# Mutating a minibinder against a DUF2200 protein

The site on this DUF2200 domain-containing protein from Sphingobacteriaceae mixes nonpolar side chains with charged ones, across both helices and loops. A binder has to cover the nonpolar surface while offering partners to any polar groups it shields from water.

Target sequence: MDNTRVYKMSFAGVYPHYIQKAEKKGRTKAEVDEIIYWLTGYDEDALQQHLDDKTNFETFFAQAPQINPNVSKITGVICGYRVEEIEDKLMQKIRYLDKLVDELAKGKTMEKILRK

Starting minibinder, 94 residues: GKKTYKEIIKELFEELFQAQNEDEENSIKHFYEFSLLVIEAFKKLPGKDEAIAKFEQALSKIPNEDTAVIQAYILQLQFFDLIDELEEEEAANQ

Computed backbone of the complex, before any changes:
Amino acid sequence: MDNTRVYKMSFAGVYPHYIQKAEKKGRTKAEVDEIIYWLTGYDEDALQQHLDDKTNFETFFAQAPQINPNVSKITGVICGYRVEEIEDKLMQKIRYLDKLVDELAKGKTMEKILRK
Amino acid sequence: GKKTYKEIIKELFEELFQAQNEDEENSIKHFYEFSLLVIEAFKKLPGKDEAIAKFEQALSKIPNEDTAVIQAYILQLQFFDLIDELEEEEAANQ
């Protein structure tokens, strides 16, 4: 499967959508950022730098200090894809983010979203 | 059996994301044609009028950006959000 067009999207191009999706359901930008920190190991300064640089998704995940080892506990469907069954590891990471933000927007607590 | 509307929509977005090596003009044309196909598939859903209206409103607010893939990706996320909302509303009215 060739997802090259998706990988070349800037992270900053999609990021406002994640914020808007959460805020429409009474959740916050801070919670979306916490999901990103949990997923990638980035801190606030690193996230902002990638936003400012318009880093594409491929580079954004390639430079992540540590993909959280508990991503293996993320299961379920987003946009018709079962995330645990996605074979392309980069695409799977992108869909993990989509899935966790979706859980936030659906009212799941941060304790449950940020798998331990 | 017949494909569900979710399967139809999933396949339409897969075709868009897997399109390769087109110039910017062709990418914009593909995004427009794809959006029409998504709207047409969405019209087959039960309780679709409000979901169609929300989807059309979202499309009218997409800025004039040169990056059709980003727009299509966000549209995919929003479309499935609208479907989830419709299904939740239908369940609540049962």

All structures and binding effects described here are computed predictions, with nothing measured.

In the starting model, binder helix 4 lies across the target's helices and reaches target C79, while helix 1 meets target R5, V6, G80 and Y81. Each candidate is built on, and compared with, the current lead, meaning the best design so far. Mutations always refer to the binder.

## 1. E85Q

E85, on helix 4, only grazes target K25. The candidate is level with the starting design by the score, so the mutation is dropped. Q85 has no lasting contact, suggesting that this peripheral charge contributes little here.

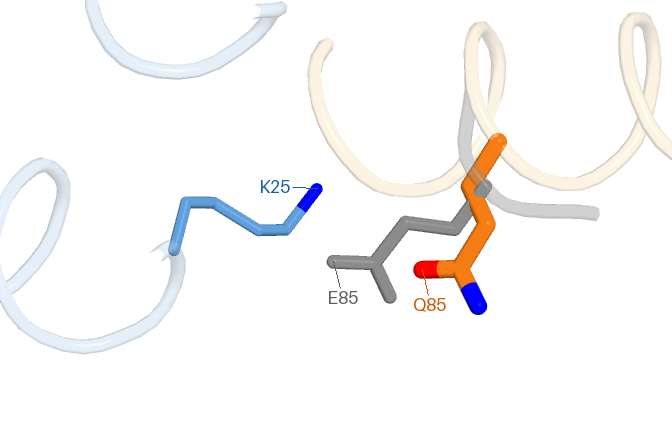
E85Q near target K25, with the old side chain gray, the new one orange and target residues blue. Only one of the repeated predictions is pictured each time, with dashes for its possible hydrogen bonds; the description keeps to bonds found in a majority of the models.

## 2. L45F and A51L

Neither L45, in a loop, nor A51, on helix 3, engages the target. Enlarging both leaves the score about the same, and the current lead stands. The new side chains also stay out of the interface, and a salt bridge appearing between binder E85 and target K25 brings no evident benefit.

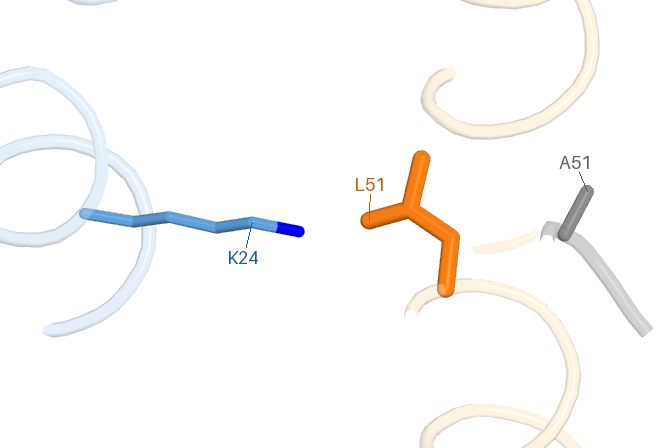
A51L and target K24, with the old binder laid onto the new pose.

## 3. K10I, Q18N, I74E and D84I

On helix 1, K10 rests against target G80 and Y81 and hydrogen-bonds to the G80 backbone, while Q18 brushes target M1 and D2. On helix 4, I74 contacts target H17, and D84 forms a salt bridge with target K106.

This candidate is far inferior by the score and is discarded. It has no reliable predicted placement on the target. Removing polar anchors and putting a charge at a packing position are plausible costs, but their shares cannot be separated.

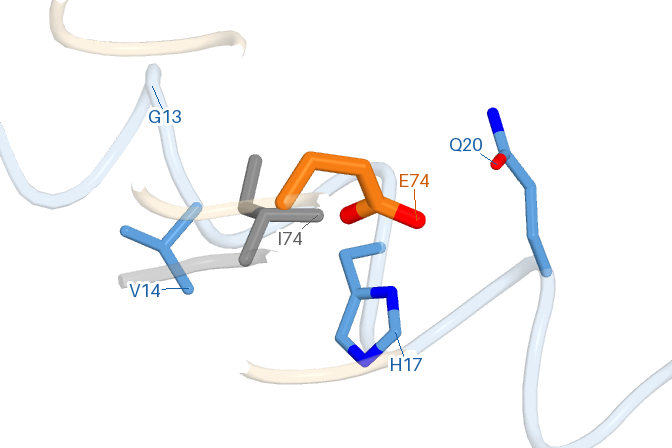
I74E laid onto the earlier pose, with target G13, V14, H17 and Q20.

## 4. N21Q

Binder N21, on helix 1, has no persistent partner. Glutamine proves superior by the score, and this candidate becomes the current lead.

Q21 lies against target D2 and R5 and hydrogen-bonds to the R5 backbone. Binder E24 now meets R5 too, and binder Y73 trades contact with target V14 for M91. The extra methylene may help the amide reach the target's N-terminal segment in this particular sequence context.

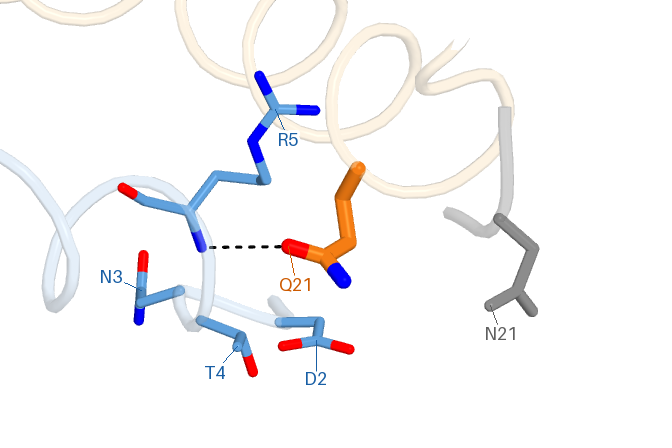
N21Q with target D2, N3, T4 and R5, the old binder laid onto the new pose.

## 5. F17Y and E24D

In the current lead, F17 on helix 1 has no stable contact, whereas loop residue E24 leans on target R5 and forms a salt bridge with it. The pair is inferior by the score and is not kept.

Neither Y17 nor D24 holds a contact, and binder Q21 leaves target D2. Aspartate keeps the charge but may be too short to reach R5, although F17Y could also contribute.

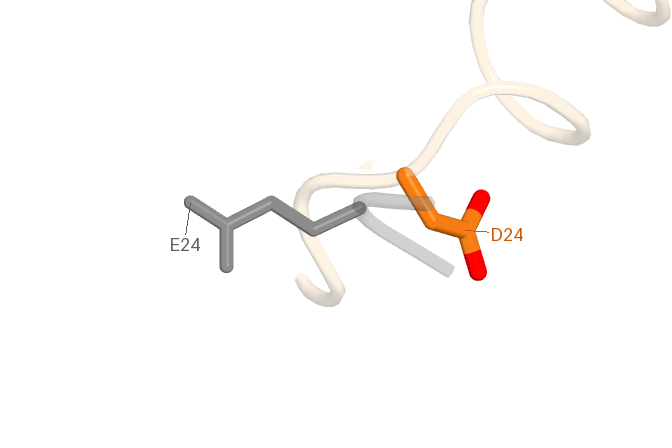
E24D, with the old binder laid onto the new pose and no target residue close enough to draw.

## 6. K10E, Q21L, E24D and E65F

K10 holds the target loop at G80 and Y81, Q21 and E24 engage target R5, and E65 on helix 4 skims that same arginine. By the score, the result is far inferior, leaving the current lead in place.

None of the replacements keeps a contact, and binder E14 loses its hydrogen bond to target Y81. Glutamate and leucine side chains cannot replace the hydrogen-bond donors at 10 and 21, so the combination probably loosens two patches at once.

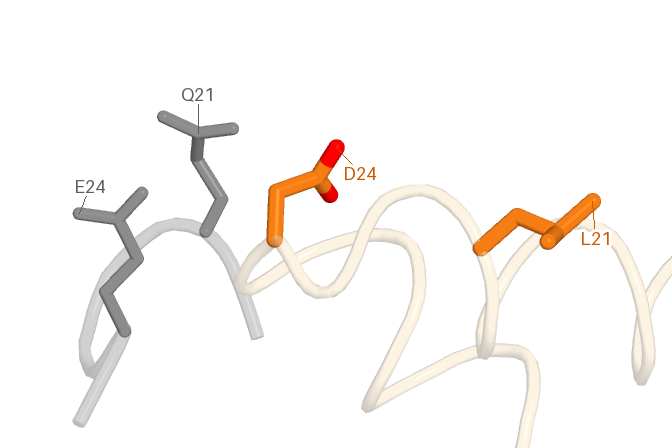
Q21L and E24D, with the old binder laid onto the new pose and no target residue within drawing range.

## 7. Q76S

Q76, on helix 4, sits against target C79 and hydrogen-bonds to target R95. Serine is inferior by the score, so glutamine stays. S76 scarcely reaches C79 and loses the hydrogen bond, while binder Y73 slips off target M91. A small polar side chain apparently cannot span this gap.

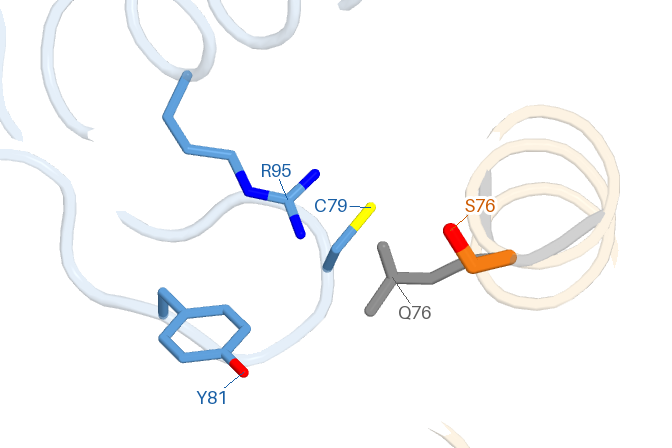
Q76S with target C79, Y81 and R95.

## 8. S27W and Y73R

S27, on helix 2, lightly touches target R5. Y73, on helix 4, nestles among target V6, M9, M91, R95 and D98, hydrogen-bonding to the last two.

The candidate is far inferior by the score and is set aside. Its placement is too uncertain to assign contacts. Losing the aromatic ring and adding positive charge beside R95 is a likely cause, though the bulky tryptophan may also interfere.

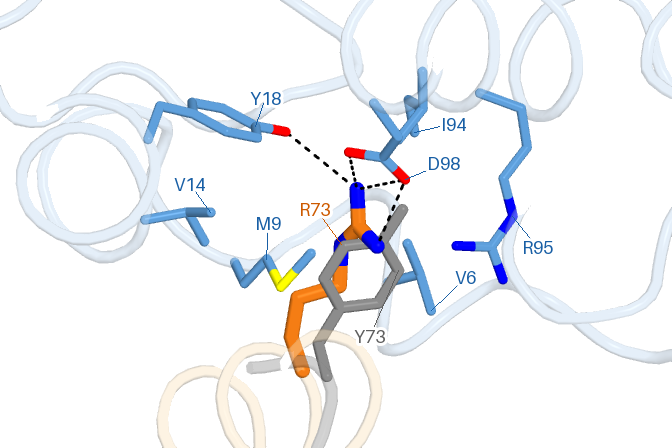
Y73R among target V6, M9, V14, Y18, I94, R95 and D98.

## 9. P63K and D84E

Loop residue P63 has no regular target contact. D84 pairs with target K106 but also lies near the like charge of target D102. The double mutant is far superior by the score and takes over as the current lead.

K63 finds no partner, and E84 retains both the salt bridge and the acidic neighbor. Binder Q21 gains a hydrogen bond to the target T4 backbone. A longer acid might pair more comfortably, or removing proline might relax the loop, but the contacts do not explain so large a gain.

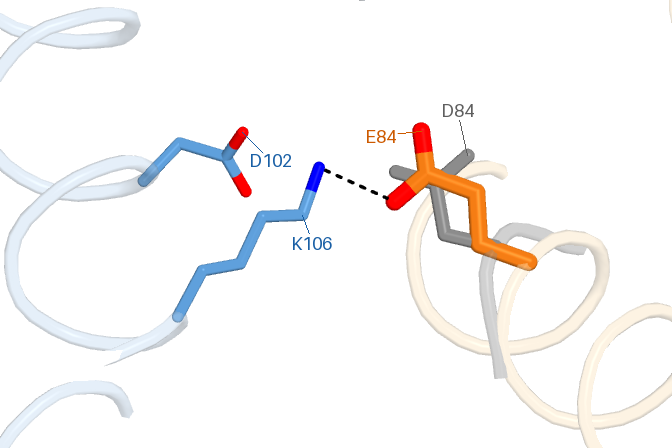
D84E with target D102 and K106.

## 10. E14V and Y73K

E14, on helix 1, touches and hydrogen-bonds to target Y81. Y73 occupies its mixed polar and nonpolar pocket, which now includes target I94. The score rates this candidate inferior, and both mutations are dropped.

V14 only brushes target M1 and Y81. K73 contacts target V14 and forms a salt bridge with target D98, but sits near the positive R95. That ion pair probably cannot repay the lost ring packing and hydrogen bonds, though neither mutation is tested alone.

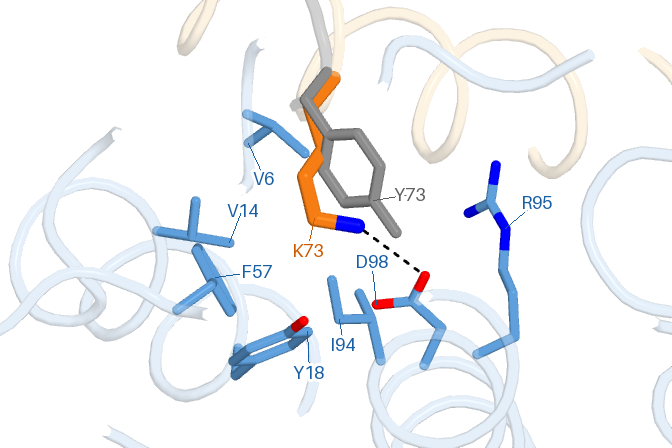
Y73K among target V6, V14, Y18, F57, I94, R95 and D98.

## 11. N93Q

N93 lies at the far end of helix 4, with no target partner. The score is essentially unchanged, as might be expected when Q93 also stays clear of the interface. The current lead keeps asparagine.

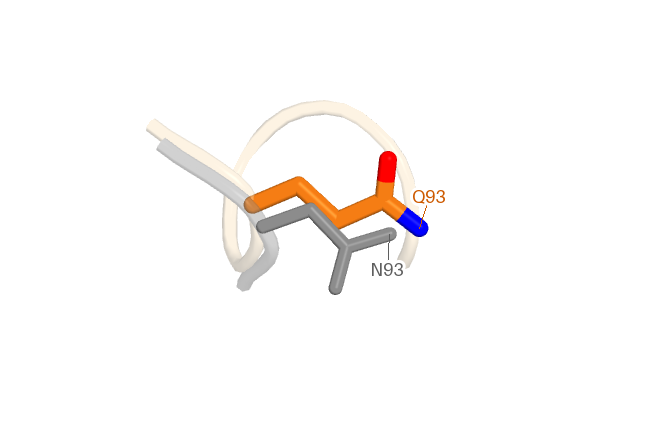
N93Q, with no target residue close enough to draw.

## 12. Q76R

Q76 still links target C79 and R95. With arginine, the candidate is inferior by the score and is not carried forward.

R76 lies against target C79 and Y81, hydrogen-bonding to Y81 and the C79 backbone. However, it replaces the bond to R95 with a close like charge, and binder Y73 again loses target M91. Together with Q76S, this suggests that partnering R95 matters more than adding contacts nearby.

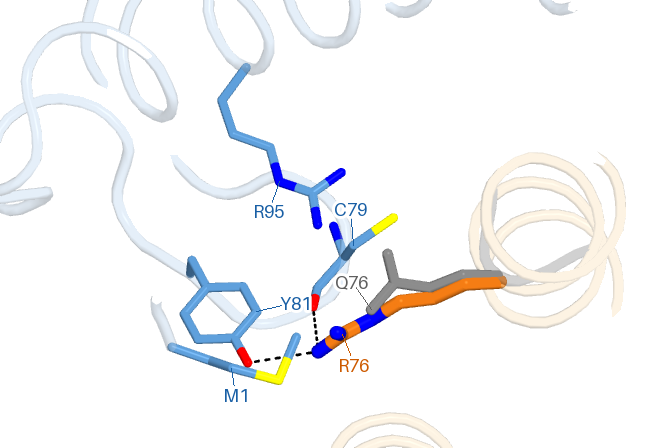
Q76R with target M1, C79, Y81 and R95.

## 13. Q20M, I39E, L45F and K54L

Binder Q20, on helix 1, grazes target R5. I39 on helix 2 and L45 make no lasting contact, while K54 on helix 3 sits near the like charge of target K24. This combination is superior by the score, and all four mutations enter the current lead.

The M20 backbone hydrogen-bonds to R5, and the other replacements do not engage the target. Binder Q21 and the F17 backbone gain hydrogen bonds to target N3, and F17 settles against target V6. Better seating of helix 1 and relief of lysine repulsion could both help. L45F was earlier part of a neutral pair, but no mutation is isolated here.

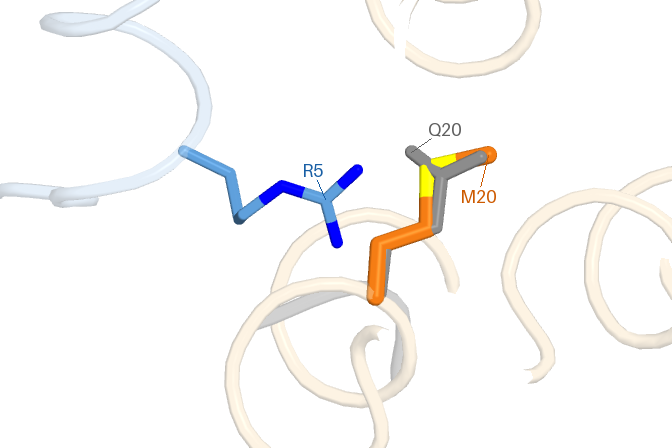
Q20M with target R5.

## 14. I70Y and D81T

On helix 4, I70 covers target M9 and G13, while D81 forms a salt bridge with target K21 near target D102. The outcome is far inferior by the score, so the current lead stands.

Y70 keeps those contacts and adds hydrogen bonds to target S10, but T81 loses the salt bridge. Binder F17 and Q21 also lose their bonds to target N3, as does the binder E24 backbone to target R5. The missing charge, a shift forced by the larger ring, or both may be responsible.

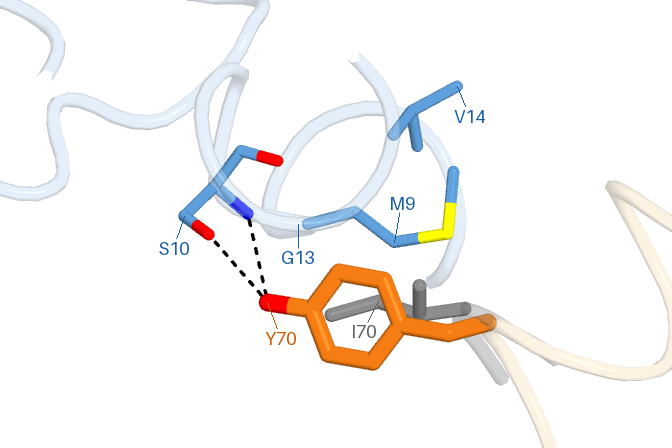
I70Y with target M9, S10, G13 and V14.

## 15. Q21N

Binder Q21 now hydrogen-bonds to target N3 and the T4 backbone. Restoring asparagine roughly ties by the score, and glutamine is retained.

N21 bonds to target D2 and the backbones of T4 and R5. The shorter amide can evidently reach in this background, so glutamine's earlier advantage seems to depend on its surroundings.

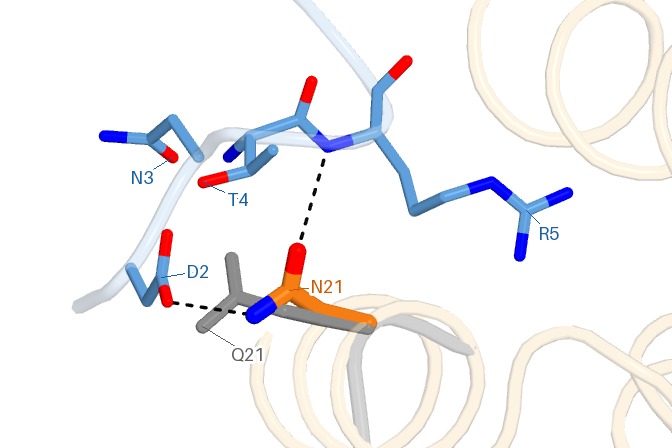
Q21N with target D2, N3, T4 and R5.

## 16. E65R

E65 hydrogen-bonds to target R5 through its backbone. Reversing the charge makes little difference to the score and is not adopted. R65 keeps the same backbone bond, which probably explains the tolerance, while binder Q21 exchanges target N3 for the R5 backbone.

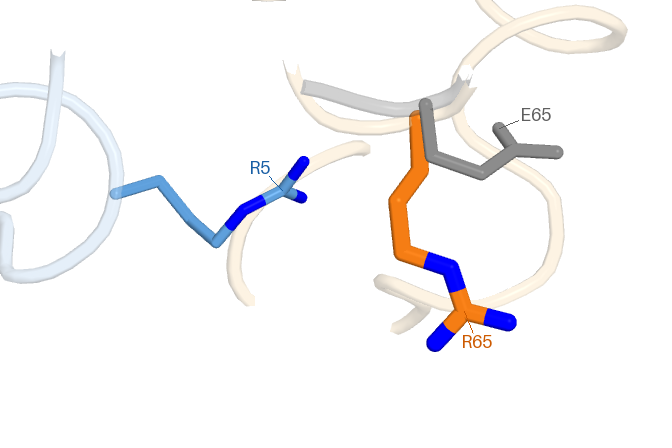
E65R with target R5.

## 17. D66Q

D66, on helix 4, forms a salt bridge with target R5. The candidate scores on a par with the current lead, which stays. Q66 only skims target R5 and K8, so the bridge appears dispensable, perhaps because R5 has other partners.

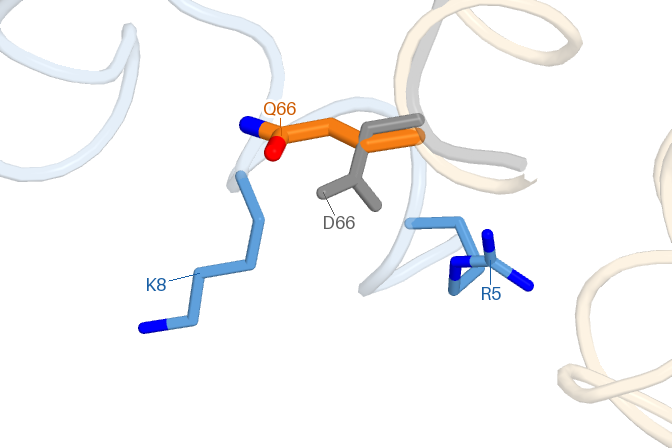
D66Q with target R5 and K8.

## The final design

The best design is candidate 13, far superior to the start by the score and with a confidently predicted interface. It carries Q20M, N21Q, I39E, L45F, K54L, P63K and D84E.

Final sequence: GKKTYKEIIKELFEELFQAMQEDEENSIKHFYEFSLLVEEAFKKFPGKDEAIALFEQALSKIKNEDTAVIQAYILQLQFFDLIEELEEEEAANQ

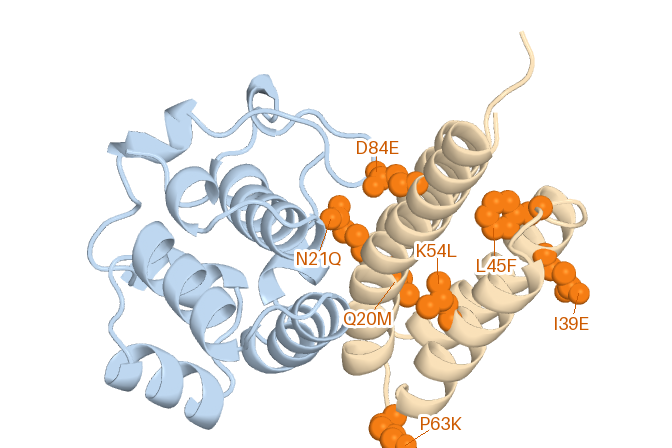
The final complex, with the target pale blue, the binder pale orange and side chains that differ from the start as orange spheres.

## What this target wants from a binder

The predictions favor an interface carried by binder helix 4. Tyrosine at 73 combines ring packing with hydrogen bonds to target R95 and D98, and neutral glutamine at 76 reaches R95. Binder V69, I70, I74, L77 and F80 supply the surrounding nonpolar surface. Acids at 81 and 84 pair with target K21 and K106, although their value is inferred only from combined mutations.

On helix 1, the models favor keeping K10 and E14 against target G80 and Y81, and an amide at 21 for the target's N-terminal segment. In the adjoining binder loop, glutamate at 24 appears to reach target R5 better than aspartate.

The predictions argue against serine or arginine at 76 and, less directly, against positive charge at 73 or stripping several polar anchors together. New hydrogen bonds do not assure stronger predicted binding when established ones are lost in exchange.